A protein surface that mixes charged side chains, hydrophobic side chains and exposed backbone poses a chemical problem. Covering the hydrophobic groups is favorable, but every polar group that loses its water needs a suitable partner in return. Our site, on a thioredoxin family protein from Metamycoplasmataceae, is such a surface, and the binder is a nanobody. Structures and binding outcomes here all come from computation, not measurement.

Target sequence: MKKQMFEINSFNELENIIKSNKGILLIDFTSPACGPCLMLTPVLEKLVDENICSVASINILENRELAREFKISVTPTIAIAKDNKIIESFLGYQPFESWVEIIEKINASHNK

Starting nanobody: QVQLVESGGGLVQAGGSLRLSCAASGLTLSLLPVGWFRQAPGKEREFVAAITSSGSTKYADSVKGRFTISRDNSKNTQYLQMNSLKPEDTAVYYCAAAYLPGSYGPDSFSYWGQGTQVTVSS

Backbone model:
Amino acid sequence: MKKQMFEINSFNELENIIKSNKGILLIDFTSPACGPCLMLTPVLEKLVDENICSVASINILENRELAREFKISVTPTIAIAKDNKIIESFLGYQPFESWVEIIEKINASHNK
Amino acid sequence: QVQLVESGGGLVQAGGSLRLSCAASGLTLSLLPVGWFRQAPGKEREFVAAITSSGSTKYADSVKGRFTISRDNSKNTQYLQMNSLKPEDTAVYYCAAAYLPGSYGPDSFSYWGQGTQVTVSS
Repeated sequence: MKKQMFEINSFNELENIIKSNKGILLIDFTSPACGPCLMLTPVLEKLVDENICSVASINILENRELAREFKISVTPTIAIAKDNKIIESFLGYQPFESWVEIIEKINASHNK
Repeated sequence: QVQLVESGGGLVQAGGSLRLSCAASGLTLSLLPVGWFRQAPGKEREFVAAITSSGSTKYADSVKGRFTISRDNSKNTQYLQMNSLKPEDTAVYYCAAAYLPGSYGPDSFSYWGQGTQVTVSS
């Protein structure tokens, strides 16, 4: 199936996407006032364009209650969802190659 | 809305055992990282144990080898088996859950139970 970039503005939207997504979903808690977040955006877009994973983007400045619920204290914070659960989270910027390696390790552990 | 309910607390003699349960309801996502904290009178809430969604566990040094955390995902319930109890283990025990795995400080947890009293007499 085609990977997509989603913009999330409520917990219900996030919940629905986590439940319906096949494969790996990256959840990007981001802010337009955050330099590393701006650097990460094209990296996440490339992951989507190369059909590696879908991305759900959450602007924490417009979704303060959602950010509070998830205890977001650093942007960007990237959570990884698979099989209807969040399995990992990462703080700060990482380049495209790092995400590919992370995703490949997750997929390898489940293919067995 | 998510609720966490502890049970299994009580009075026990030193050297005895108790098993605490934490049942979760109102979850809309699969069960997340969960943990146990405790608070004795006049002290700050301290970490006891945690288990991730993948099953990795972590324990405070003071309870290693005596306490075991486990989880039954089919019942949305987690357990804390407490063996070889000491008077120093006397506290209110709280279960907690987070959306994101990571740090196990109390500020990382979004949901808390009301607590169950454990009293260990000498």

Residues are numbered sequentially along each chain, without an antibody numbering scheme. The site spans the target's helical E69 and F70, the loop at K71, and a strand from K85 to S89. At the start, the nanobody's CDR3 loop meets both helix and strand, while CDR1 reaches the target's E15, I18 and N84. Every swap is made in the nanobody, and each variant is compared with its parent, the best design up to that point.

We begin with S110D in CDR3, where the serine hydrogen-bonds to the backbone of the target's E69. Predicted affinity falls sharply, and the starting design remains the parent. The model finds no reliable way to seat this variant. Aspartate probably brings negative charge too near the glutamate, and it cannot donate a hydrogen bond as a hydroxyl can.

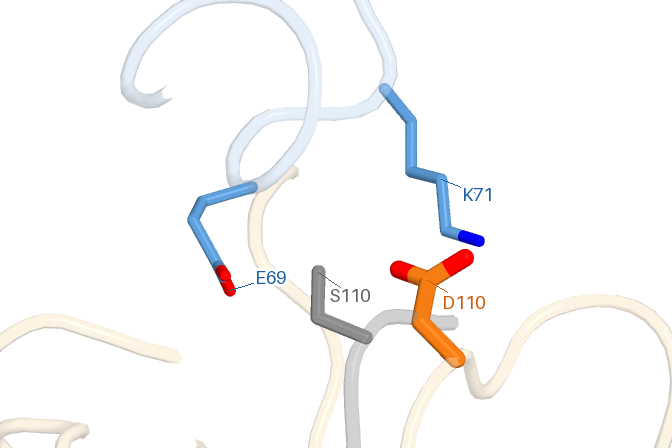
S110D beside the target's E69 and K71, with the old side chain in gray, the new one in orange and target residues in blue. In every panel, a dashed line is a polar contact in that particular model; the description keeps to bonds found in a majority of the models.

F109Y adds a hydroxyl to a CDR3 phenylalanine that only grazes the target's K71. The variant ranks higher and becomes the parent. Tyrosine makes the same glancing contact, so the interface offers no explanation for the gain.

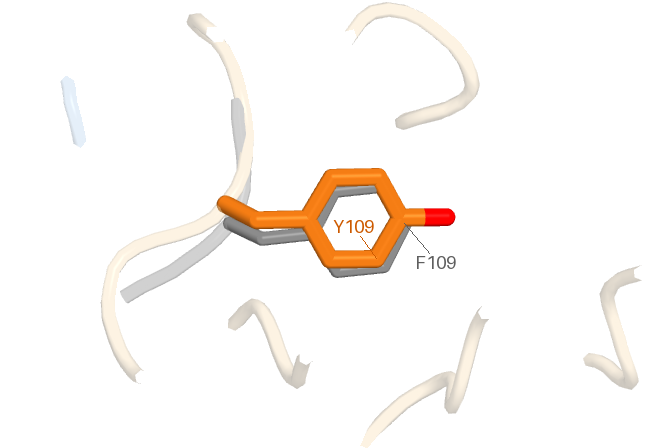
Close-up of F109Y, with no target residue near enough to draw.

Next, S30F and P101G are made together. S30 in CDR1 hydrogen-bonds to the backbone of the target's N84, while P101 in CDR3 rests against E88 and bonds through its backbone to S89. By the model, this variant is less likely to bind, and it is set aside. F30 merely brushes K85, and G101 has no lasting contact. Losing the serine's bond or the proline's rigidity could each be responsible.

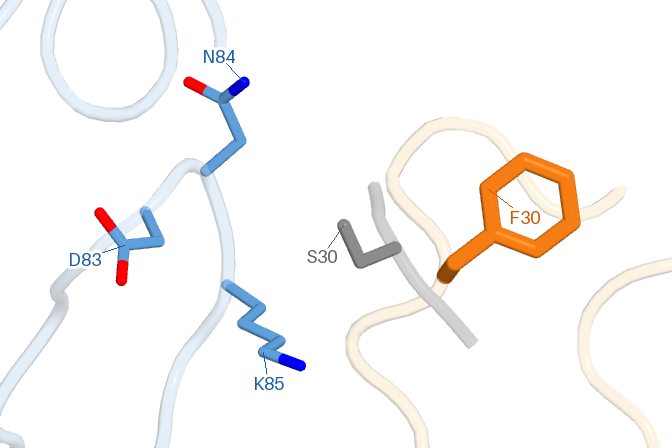
S30F near the target's D83, N84 and K85.

Y99H and S110T both alter CDR3. Y99 lies against the target's F11, E69 and F70, and S110 bonds to the backbone of E69. Predicted affinity rises, and both swaps are carried forward. H99 keeps the packing and adds a hydrogen bond to E69, while T110 preserves the backbone bond. Elsewhere, the nanobody's L31 settles against K85, and its S30 and S53 lose their bonds to the backbone of N84 and I86. Histidine may suit this spot by offering a flat ring and a donor together, and threonine may steady the loop, but we cannot divide the credit.

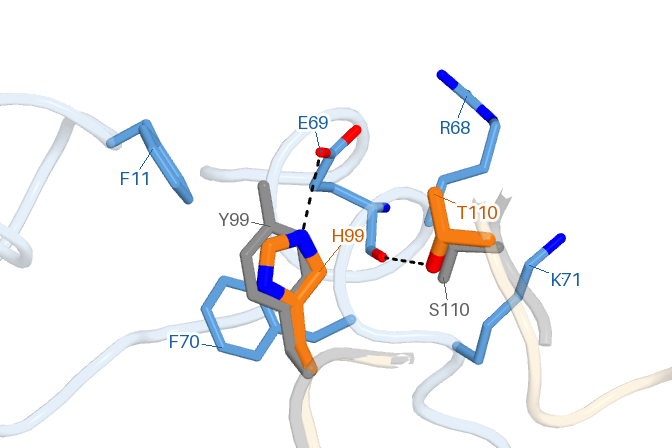
Y99H and S110T with the target's F11, R68, E69, F70 and K71.

L31A shortens the CDR1 leucine that now leans on the target's K85. The variant ranks far lower, so leucine stays. No dependable binding pose emerges. Lysine has a long hydrocarbon stem beneath its charge, which leucine can cover and alanine probably cannot reach. The leucine may also support the shape of its own loop.

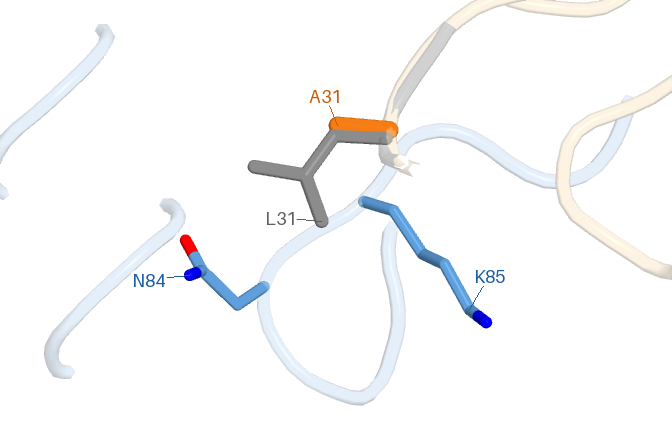
L31A near the target's N84 and K85, with the variant laid onto the earlier design's pose.

P33V replaces a CDR1 proline that has no persistent contact with the target. The result is more likely to bind, by the model, and takes over as parent. Valine makes no steady contact either. However, S53 in CDR2 gains hydrogen bonds to K85 and the backbone of I86, while the nanobody's P101 stops packing on I86. The effect is probably indirect: removing proline's backbone constraint may let the loops settle differently against the strand.

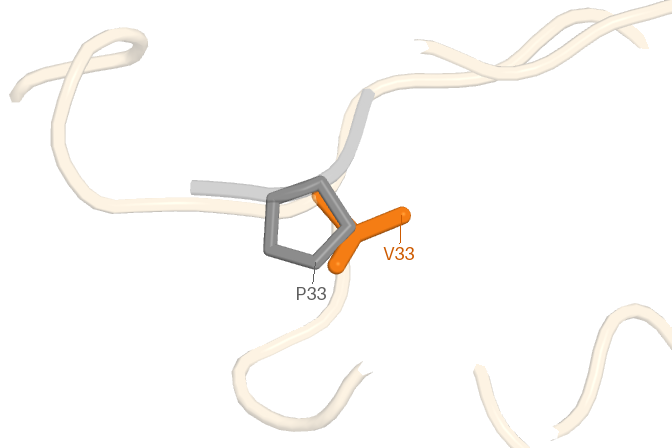
Close-up of P33V, with no target residue within drawing range.

Y111G removes a CDR3 side chain that hydrogen-bonds to the target's E69. Predicted affinity drops steeply, and the parent is unchanged. Glycine holds no contact, and the nanobody's S53 also loses its bond to K85. The likely cost is twofold: the glutamate loses a partner, and the loop loses a large ring in exchange for a very flexible residue.

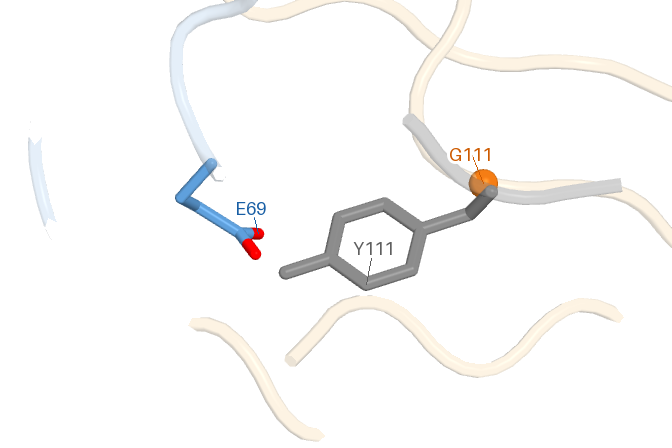
Y111G beside the target's E69.

P101Y changes the proline that sits against the target's E88 and makes a backbone bond to S89. This variant ranks much lower and is dropped. Yet tyrosine keeps both interactions and also packs on I87, so the contacts alone do not explain the loss. Proline restricts the backbone, and it may hold CDR3 in a shape that fits the strand.

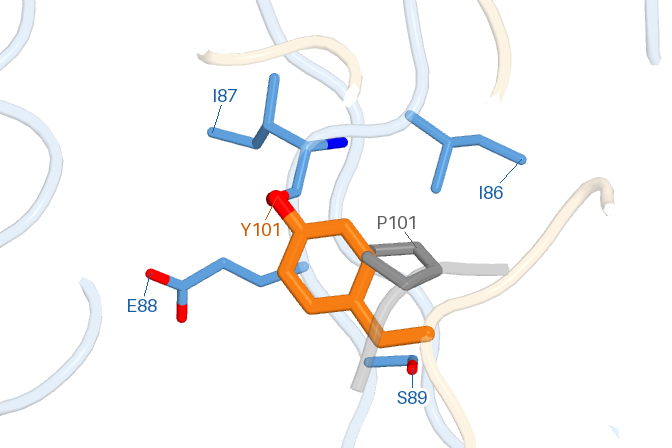
P101Y along the target's I86, I87, E88 and S89.

S108R puts a long, positive side chain in place of a CDR3 serine that just brushes the target's K71. Predicted affinity is essentially unchanged, and the parent is kept. Arginine grazes K71 and L91 without engaging either. This position probably lies at the rim, where a charge can stay in water at little cost or benefit.

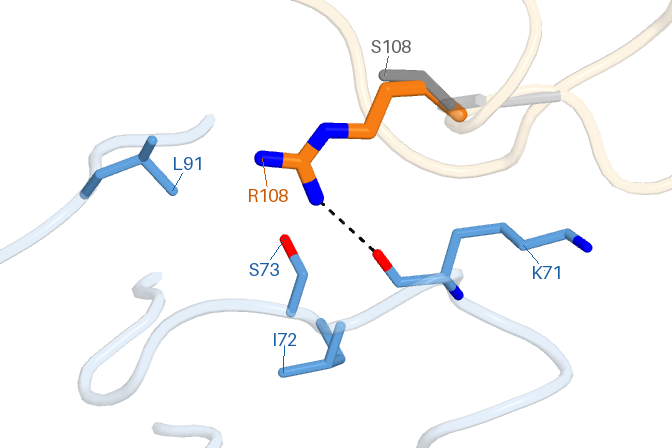
S108R near the target's K71, I72, S73 and L91.

Y111N exchanges the tyrosine bonded to the target's E69 for a small amide. By the model, binding becomes far less likely, and tyrosine is retained. The variant cannot be placed on the target with any confidence. Asparagine can donate hydrogen bonds, so together with the glycine result this suggests that the position also needs tyrosine's reach or ring.

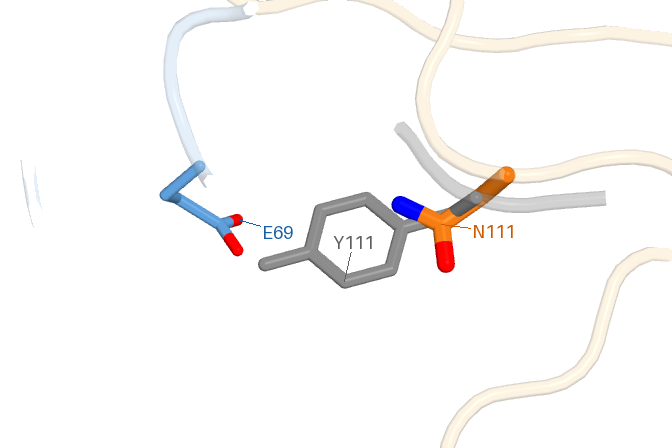
Y111N with the target's E69.

L32F is paired with Y109F, which restores the original residue at 109. L32 in CDR1 has no steady target contact, and Y109 only skims the target's K71. The pair ranks higher, giving a new parent with both swaps. F32 still makes no regular contact and F109 still skims K71, leaving the gain unexplained at the interface. Better packing within the nanobody is possible. Since tyrosine was favored at 109 earlier, it is tempting to credit F32, but that swap is never tested alone.

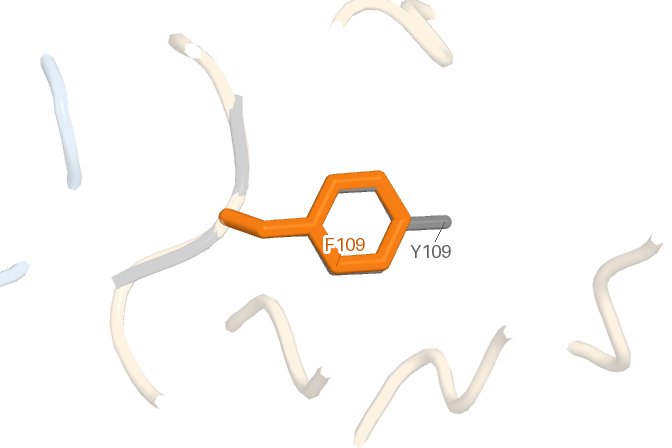
Close-up of Y109F, with no target residue close enough to show.

P101Y is now tried on this parent, where the proline still packs against the target's E88 and bonds to S89. Predicted affinity again falls a long way, and proline stays. This time the model does not settle on a trustworthy pose. A large loss in two backgrounds strengthens the inference that the compact, rigid ring matters.

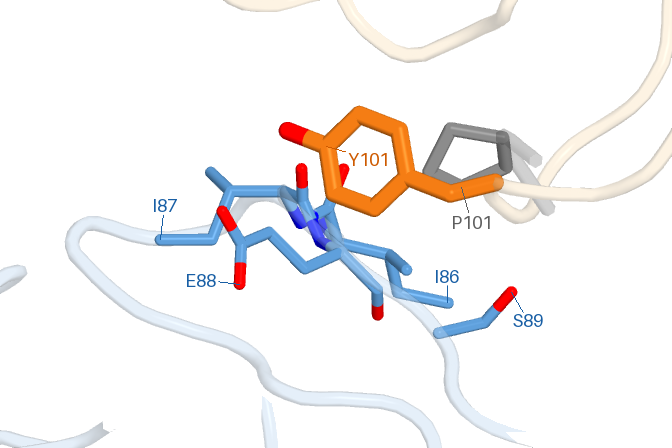
P101Y by the target's I86, I87, E88 and S89, with the variant superimposed on the earlier design's pose.

H99Y and F109W each introduce a larger aromatic ring. H99 bonds to the target's E69 and packs on E69 and F70, while F109 is in faint contact with K71. The variant ranks far below its parent, and neither swap is kept. Y99 retains the bond and the packing and also reaches F11, while W109 only grazes K71. These contacts do not account for the loss. Either ring might crowd the loop, and we cannot tell which.

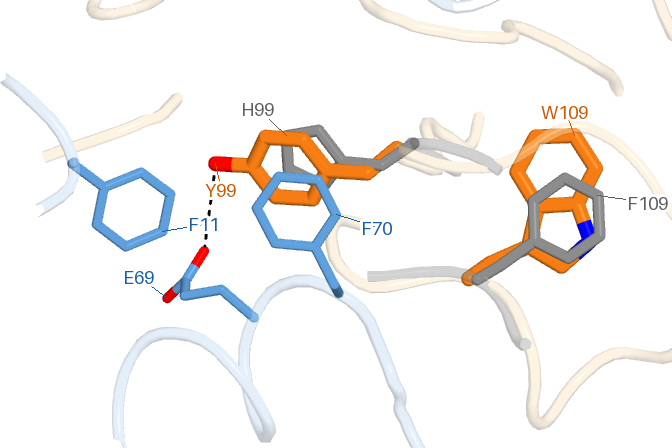
H99Y and F109W, shown with the target's F11, E69 and F70.

T110N and Y111K change two neighbors that both pack on the target's E69, with T110 bonding to its backbone and Y111 also hydrogen-bonding to it. The model makes this variant much less likely to bind, and the parent stands. N110 keeps its predecessor's contacts, adds a bond to E69 and packs on K71. K111 forms a salt bridge with E69 but no longer packs on it. An exposed salt bridge competes with water and may be a poor substitute for tyrosine's ring, though the asparagine could share the blame.

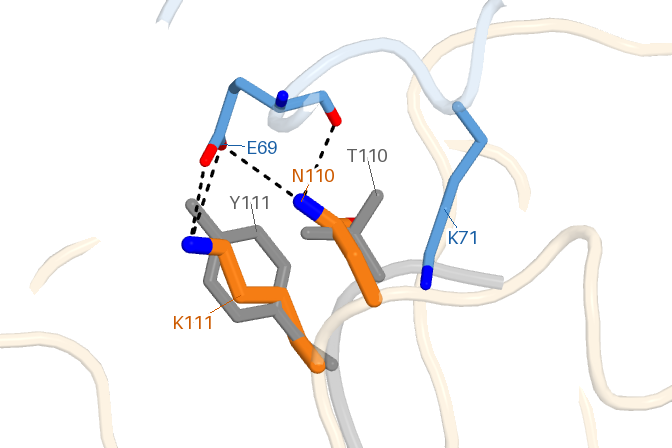
T110N and Y111K beside the target's E69 and K71.

S30K and D107N together make the nanobody more positive. S30 in CDR1 now only brushes the target's K85, and D107 in CDR3 brushes K71. Predicted affinity falls, so both swaps are discarded. K30 has no stable contact, and N107 remains at the edge of K71. Both positions lie near target lysines, so a less favorable charge balance is a plausible cause, although neither swap is isolated.

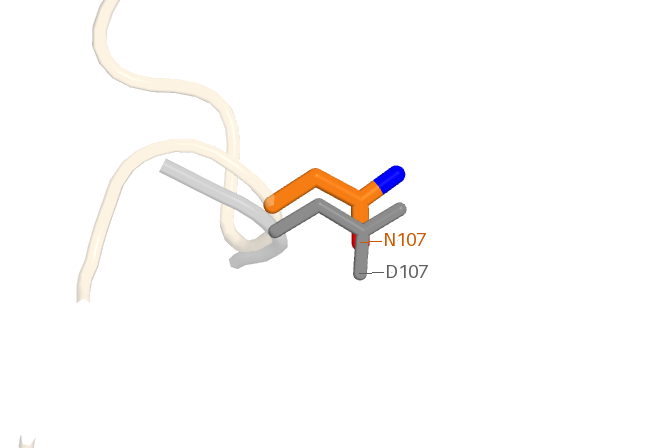
Close-up of D107N, with no target residue near enough to appear.

H99Q substitutes an amide for the histidine that bonds to the target's E69 and packs on E69 and F70. It ranks far lower, and histidine is kept. Glutamine reproduces those contacts, although the nanobody's T110 stops packing on E69. A rigid ring may organize this corner better than a flexible chain with similar hydrogen-bonding ability.

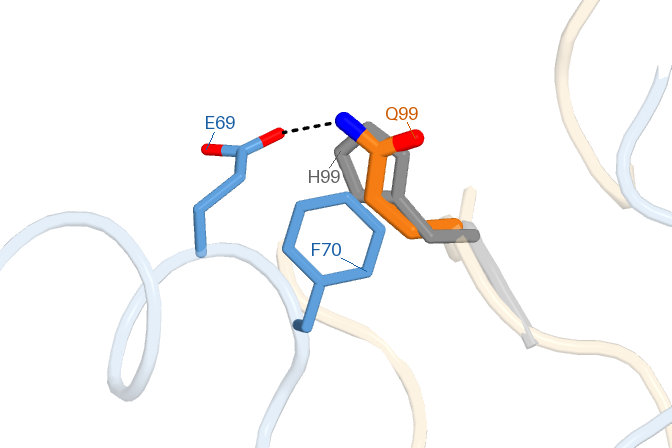
H99Q against the target's E69 and F70.

The best design overall is the parent produced by L32F and Y109F. It differs from the start by L32F, P33V, Y99H and S110T, ranks far higher, and has a confidently modelled interface.

Final nanobody: QVQLVESGGGLVQAGGSLRLSCAASGLTLSLFVVGWFRQAPGKEREFVAAITSSGSTKYADSVKGRFTISRDNSKNTQYLQMNSLKPEDTAVYYCAAAHLPGSYGPDSFTYWGQGTQVTVSS

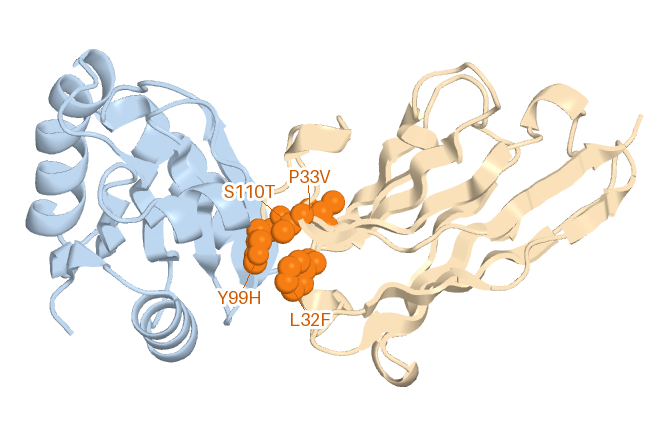
The whole final complex, with the target in pale blue, the nanobody in pale orange and the side chains that differ from the start as orange spheres.

The predictions favor a binder that surrounds the target's E69 with side chains that both hydrogen-bond and pack. That means a ring with a donor at 99, histidine in the best design, a small hydroxyl residue at 110, and tyrosine at 111. Alongside them, the nanobody's L100 covers the target's F70, I86 and S89, although no swap tests it. Along the strand, the model prefers proline at 101, packed on E88 and bonded to S89, while S53 bonds to the backbone of I86. In CDR1 it favors valine over proline at 33 and leucine over alanine at 31, even though neither is among the final design's main contacts.

The predictions argue against negative charge at 110, small residues at 111, glutamine at 99 and tyrosine at 101. More tentatively, they discourage lysine at 111 and added positive charge at 30 and 107, whereas 108 tolerates arginine. On this target, extra contacts do not guarantee higher predicted affinity, and the residues that shape the loops appear to deserve as much attention as those that touch the surface.